Mutating a minibinder against a GspE N-terminal domain protein

The target was the type II secretion system protein GspE N-terminal domain-containing protein from a Planctomycetota bacterium.

Target sequence: MSSFNRTPRPKLGEILIDMGLVTEEQVQQALGVQETTKETLGSIMVDMGCLSDSDFTRTLVMEYQLPYIILENYELDEELASLLSAEFLHSHKLLPFDRIGDTLLCAVTEVPREEILEEITRQTGCKPGLYAASLSEVNRYLSHLAPLKQQVPAEAVDQS

Starting minibinder: RRRRRRRRLERVLEKLARLYPRVIRSYGSEPAAQIFSREEREQYLGYFLEHLAEILEDFFESQ

Predicted complex (target, then binder):
């Protein structure tokens, strides 16, 4: 039984349990980690070793009926990453990669809630068009194109 | 009005012409085949085609 004030189980967690890829225990553990890190649920569960990047990516595509893109094969419009704050992009694991007409194409590793999609539209004037991409690719491109302004020791940065 | 709409449509079509080969190339690629079955890849191409239609529909609704 969940604690005190139930933390609602997100749809993604329910889907993963129903597919037998993770347990309810693992989802609750990941939700606890999420409270302190503000990472997305899928990112946390992959980092915990609960499921593979591939199983997660397949789940995202098939269960949310999203087109799939391999970012490495795409000529990204790198300036689009500045349309939204780095904190916003990292919080939602979302990367704008092109704009076509009034649609902003966004690589995602979860489907954002409606209020987040509305926020994107408010800030950019564009309707988000969602494409599933692997968690590892999205993380890599976000680190490069939208680095967080954290106090990172210069020596730690030098290792990359 | 129709000239501006035509020029905007042409830009949308140019962008779609860039996007389409990238998604189709992924469909036949080894990385996609390692994640998705053939039937699953056909499904997500369907989702992609739906998204292309949505882009065009949104364009016409905004004109």
């Amino acid at each position: 039984m969940s604690s005190f004030n139930r933390t609602p189980r997100p749809k993604l967690g329910e889907i993963l349990i129903d597919m037998g890829l993770v347990t309810e225990e693992q989802v609750q553990q990941a939700l606890g980690v999420q409270e302190t890190t503000k990472e997305t649920l899928g990112s946390i569960m992959v980092d915990m070793g609960c499921l593979s990047d591939s199983d997660f990516t397949r789940t995202l595509v098939m269960e949310y009926q999203l087109p799939y893109i391999i970012l490495e094969n795409y000529e990204l419009d790198e300036e689009l990453a500045s349309l939204l704050s780095a904190e916003f992009l990292h919080s939602h694991k979302l990367l704008p990669f092109d704009r076509i007409g009034d649609t902003l194409l966004c690589a995602v590793t979860e489907v954002p809630r409606e209020e987040i999609l509305e926020e994107i539209t408010r800030q950019t004037g564009c309707k988000p068009g969602l494409y599933a991409a692997s968690l590892s690719e999205v993380n890599r491109y976000l680190s490069h194109l939208a680095p967080l302004k954290q106090q990172v020791p210069a020596e730690a940065v030098d290792q990359s | 009005r129709r000239r501006r709409r035509r020029r905007r449509l042409e830009r949308v079509l140019e962008k779609l012409a860039r996007l389409y080969p990238r998604v189709i190339r992924s469909y036949g690629s080894e990385p996609a085949a390692q994640i998705f079955s053939r039937e699953e890849r056909e499904q997500y191409l369907g989702y992609f085609l739906e998204h292309l239609a949505e882009i065009l529909e949104d364009f016409f609704e905004s004109q």

All structures and binding outcomes here were computed, not measured.

The first mutant was A32I, in helix 2 of the binder, where Ala32 grazed the target's Tyr68 and Ile70. It was predicted to bind far worse than the starting design. The model could not place it reliably, perhaps because this spot had no room for a branched side chain.

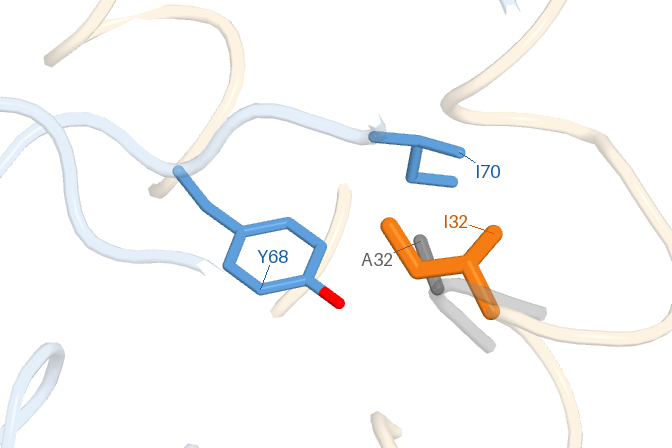
A32I beside target Tyr68 and Ile70, with the old side chain gray, the new one orange and target residues blue. These views use one predicted model apiece and draw its polar contacts as dashes; the text follows the consensus of the predictions, so the two can differ.

I35Q replaced a helix 2 isoleucine resting against target Ser54 and Arg58. The mutation was predicted to be strongly deleterious. Gln35 hydrogen bonded to both residues, but binder Phe36 lost contact with target Val61 and Met62, suggesting that polar bonds were a poor trade for hydrophobic packing.

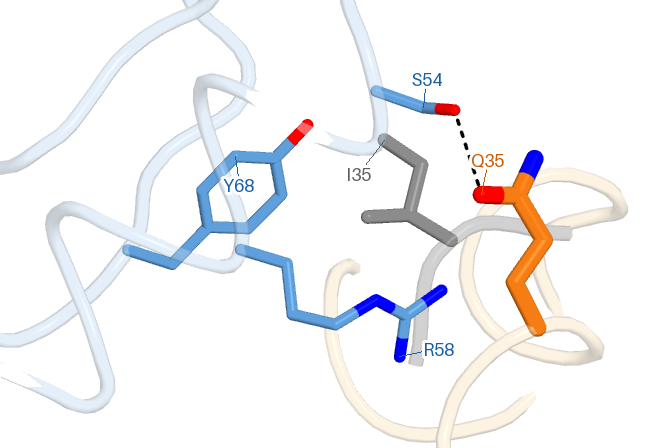
I35Q with target Ser54, Arg58 and Tyr68.

R18L/F48P changed a helix 1 arginine salt-bridged to target Asp98 and a helix 3 phenylalanine lying against target Tyr131. By the model, this mutant was much less likely to bind. Leu18 found no lasting partner, and Pro48 met target Pro67. The lost charge pair or proline's tendency to break helices could have been responsible.

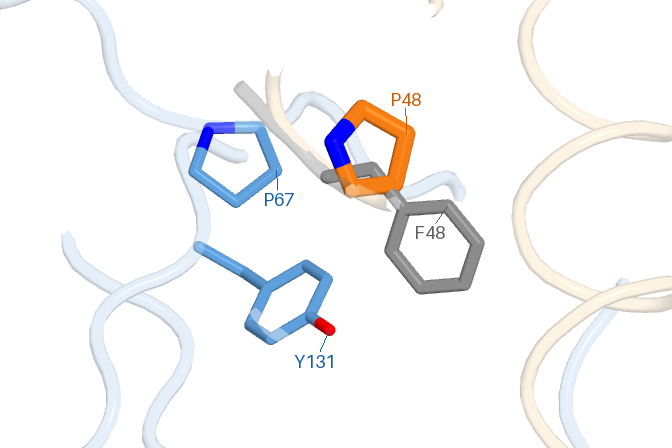
F48P with target Pro67 and Tyr131.

In V12M/H51F, the original Val12 of helix 1 brushed target Ile100 and Gly101, while His51 of helix 3 touched target Gly129 and hydrogen bonded to Tyr131. Predicted binding fell sharply. Met12 settled against Ile100, and Phe51 added contacts with target Thr103 and Leu105. Phenylalanine could not keep the hydrogen bond, which may have mattered, although the longer Met12 could share the blame.

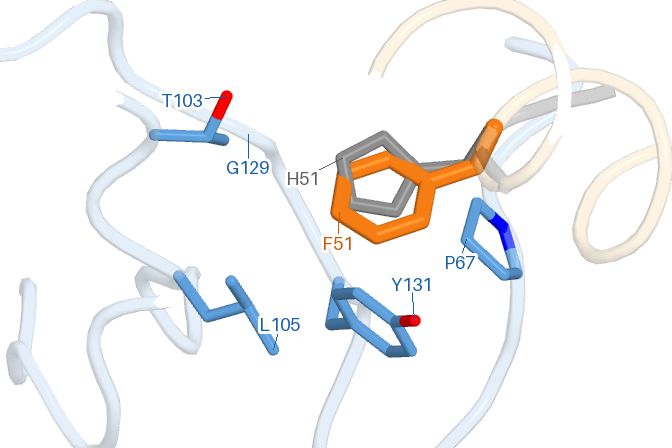
H51F among target Thr103, Leu105, Gly129 and Tyr131.

L16V/L19H altered two helix 1 leucines touching target Ile100, with Leu19 also reaching Tyr74 and Leu105. The pair was predicted to be neutral and was not kept. Val16 largely withdrew from Ile100, while His19 retained the leucine's contacts and hydrogen bonded to target Tyr74 and Tyr131. Gains and losses may have cancelled.

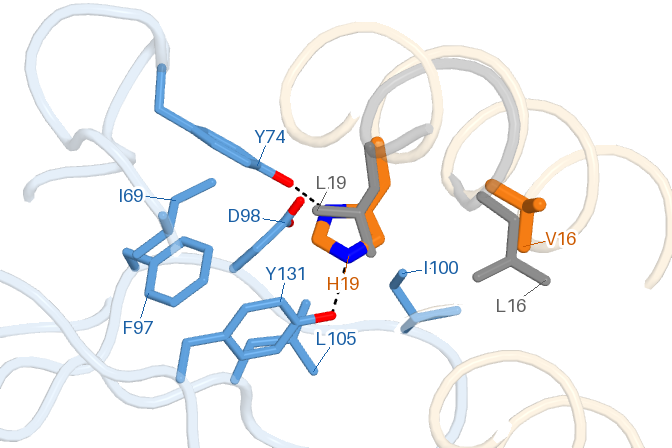
L16V/L19H with target Tyr74, Ile100, Leu105 and Tyr131.

F36E changed the binder loop, where Phe36 nestled among target Arg58, Val61, Met62 and Tyr68. It was predicted to destabilize the complex severely. Glu36 held no consistent contact, even with the oppositely charged Arg58. This largely nonpolar patch probably suited a ring much better than a carboxylate, which is costly to remove from water.

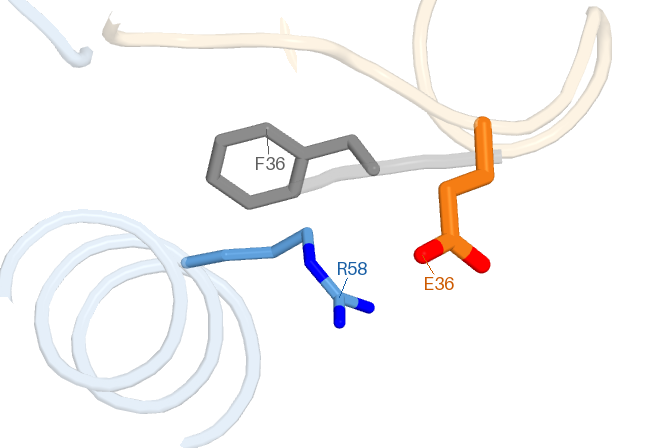
F36E near target Arg58, with the old binder laid onto the new pose.

K15Y/A32V paired another change at the lightly engaged Ala32 with one at Lys15 in helix 1. That lysine formed a salt bridge with target Asp98, hydrogen bonded to the Arg99 backbone and leaned on Ile100. The mutant was predicted to bind much worse. No dependable arrangement emerged, and both the missing lysine and crowding at position 32 were plausible causes.

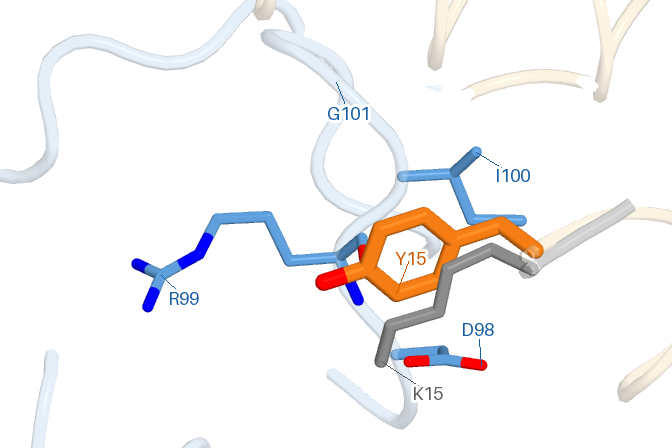
K15Y laid onto the earlier design's pose, with target Asp98, Arg99 and Ile100.

I35L/E40F replaced Ile35, beside target Ser54 and Arg58, and Glu40 of helix 3, beside target Arg58 and Met62. Together they were predicted to be highly deleterious. The complex was too uncertain for contacts to explain why, though removing an acid near Arg58 may have contributed.

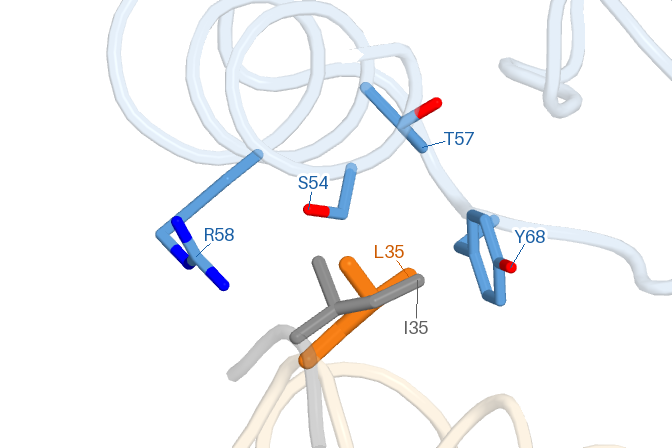
I35L with target Ser54, Thr57, Arg58 and Tyr68.

D58I replaced a helix 3 aspartate that formed a salt bridge with target Lys127. This mutant was predicted to bind better and became the current lead. Ile58 lay against both Lys127 and target Asp102. Exposed salt bridges often contribute little, and isoleucine may have offered useful packing while removing a negative charge near Asp102.

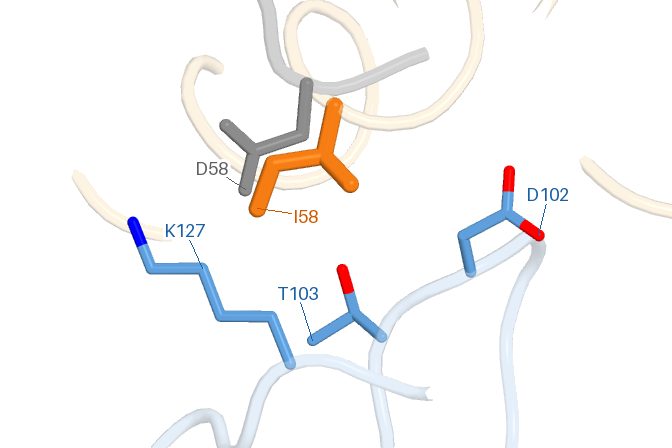
D58I with target Asp102, Thr103 and Lys127.

With D58I carried forward, F36D/Y44V removed two rings, Phe36 in the loop and Tyr44 in helix 3, whose shared target partners were Val61 and Tyr68. By the model, binding became far less likely. The mutant could not be positioned with confidence, plausibly because it had lost so much hydrophobic surface.

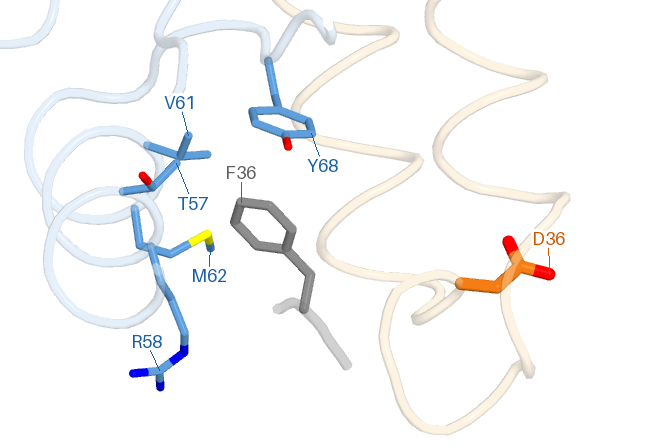
F36D laid onto the earlier design's pose, with target Arg58, Val61, Met62 and Tyr68.

S26L/Y47M changed Ser26 of helix 1, next to target Ile70, and Tyr47 of helix 3, which covered target Gln65, Leu66 and Pro67. The pair was predicted to destabilize the complex greatly. Leu26 added target Asn73, Met47 lost Leu66, and the binder shifted, taking its Lys15 and Leu16 off target Ile100. That disruption may have outweighed any local gain.

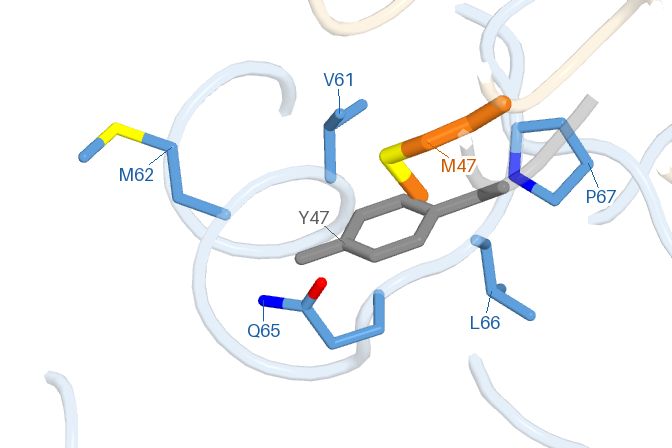
Y47M with target Gln65, Leu66 and Pro67.

V12W put a large ring where Val12 had only skimmed target Ile100 and Gly101. It was predicted to bind far worse than the current lead. Trp12 touched Gly101, but binder Phe48, Ile55 and Ile58 lost contact with target Pro67, Ile100 and Asp102, respectively. The added bulk may have nudged helix 3 out of place.

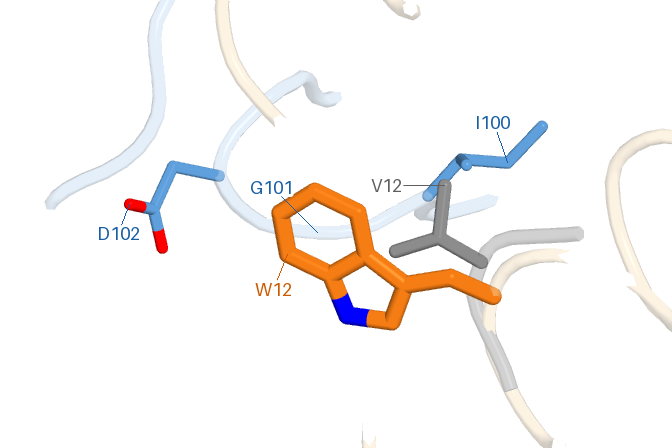
V12W with target Ile100, Gly101 and Asp102.

E40K/Q43E rearranged charges on helix 3, where Glu40 contacted target Arg58 and Met62, and Gln43 just reached Met62. The predicted effect was strongly deleterious. There was no trustworthy structure to inspect, but repulsion between Lys40 and Arg58 was a reasonable suspect.

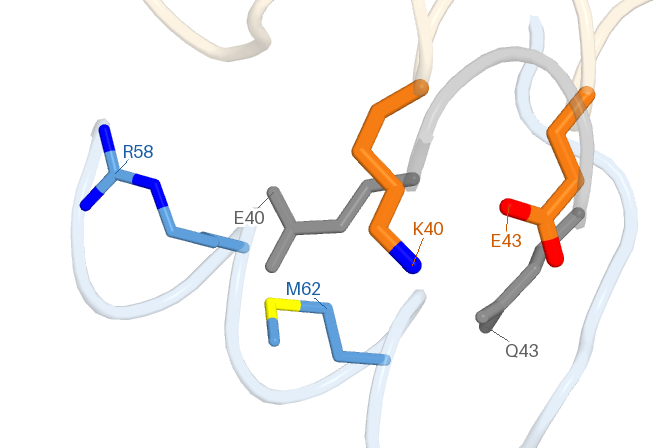
E40K/Q43E with target Arg58 and Met62.

L16F/S62Y enlarged Leu16, which rested on target Ile100, and Ser62 of helix 3, which hydrogen bonded to target Asp102. The model found this mutant much less likely to bind. Both rings kept the same partners, but the hydrogen bond vanished, and binder Leu19 and Ile58 lost Ile100 and Asp102, respectively. Either ring may have displaced its neighbors.

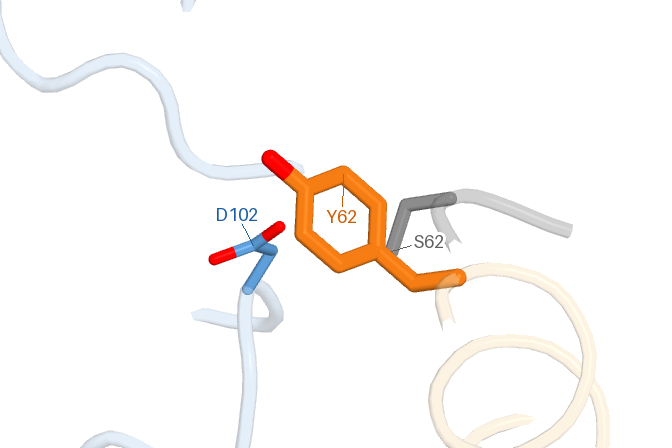
S62Y with target Asp102.

I35S/Y44L shrank Ile35, which met target Ser54 and Arg58 in the starting design, and Tyr44, which sat against target Val61 and Tyr68. Much worse binding was predicted. The model did not settle on a placement, possibly because the smaller side chains left this surface poorly covered.

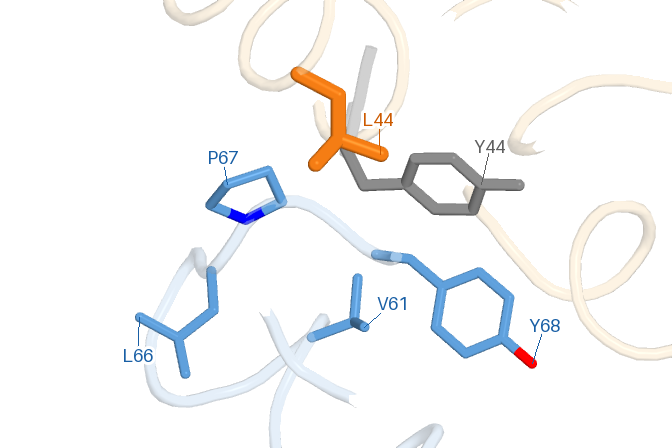
Y44L with target Val61, Leu66, Pro67 and Tyr68.

R22F/S26Q altered helix 1, where Arg22 touched target Tyr74 and formed a salt bridge with Glu75, and Ser26 touched target Ile70. The pair was predicted to stabilize the complex and joined D58I in the current lead. Phe22 lay against target Ile69, Asn73 and Tyr74, while Gln26 kept the Ile70 contact and hydrogen bonded to its backbone. Either gain, or both, may have outweighed losing the salt bridge and binder Pro31's contact with Ile70.

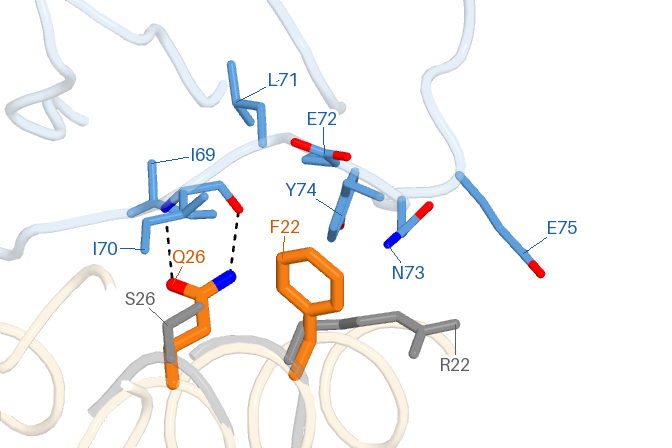
R22F/S26Q with target Ile69, Ile70, Asn73, Tyr74 and Glu75.

Y47F/I55V trimmed two helix 3 residues: Tyr47, over target Gln65 through Pro67, and Ile55, against target Ile100 and Thr103. Predicted binding was about the same, so the current lead stayed. Both replacements kept those partners, and Phe47 added target Val61, suggesting that neither the hydroxyl nor the extra carbon was essential.

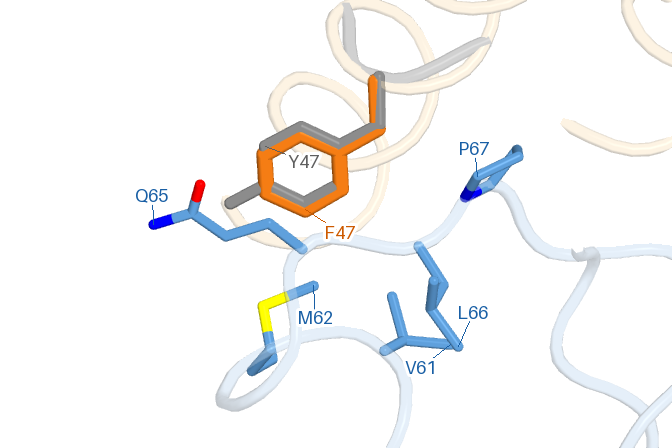
Y47F with target Val61, Gln65, Leu66 and Pro67.

The best design overall carried R22F/S26Q/D58I and was predicted to bind far better than the start, with a confidently modelled interface.

Final sequence: RRRRRRRRLERVLEKLARLYPFVIRQYGSEPAAQIFSREEREQYLGYFLEHLAEILEIFFESQ

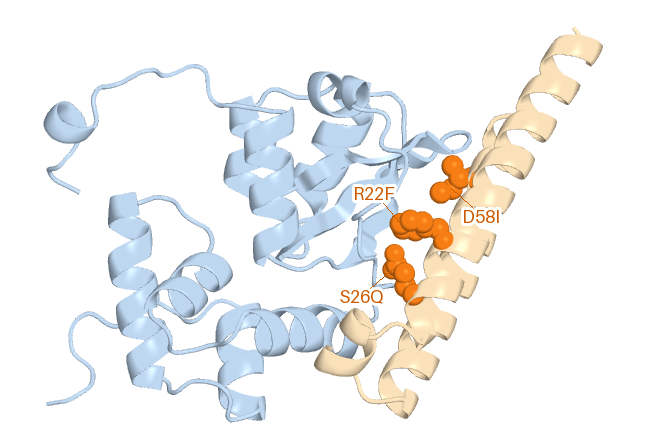
The final complex, with the target pale blue, the binder pale orange and the side chains changed by R22F/S26Q/D58I as orange spheres.

The predictions favored aromatic rings at binder positions 36, 44 and 47, covering the target from Val61 to Tyr68, although only Phe36 was tested alone. Nearby, they favored a small Ala32 and a hydrophobic Ile35. Isoleucine beat aspartate at position 58, beside target Asp102 and Lys127, and an aromatic Phe22 together with a hydrogen-bonding Gln26 suited the target loop from Ile69 to Tyr74. Less directly, paired mutations supported keeping binder Lys15 by target Asp98, Glu40 by target Arg58, Phe48 and His51 on target Tyr131, and Ser62 by target Asp102.

By the same predictions, the things to avoid in the binder were extra bulk at positions 12 and 32, an acid at 36 and a polar residue at 35, and probably also a positive charge at 40 or a proline within helix 3.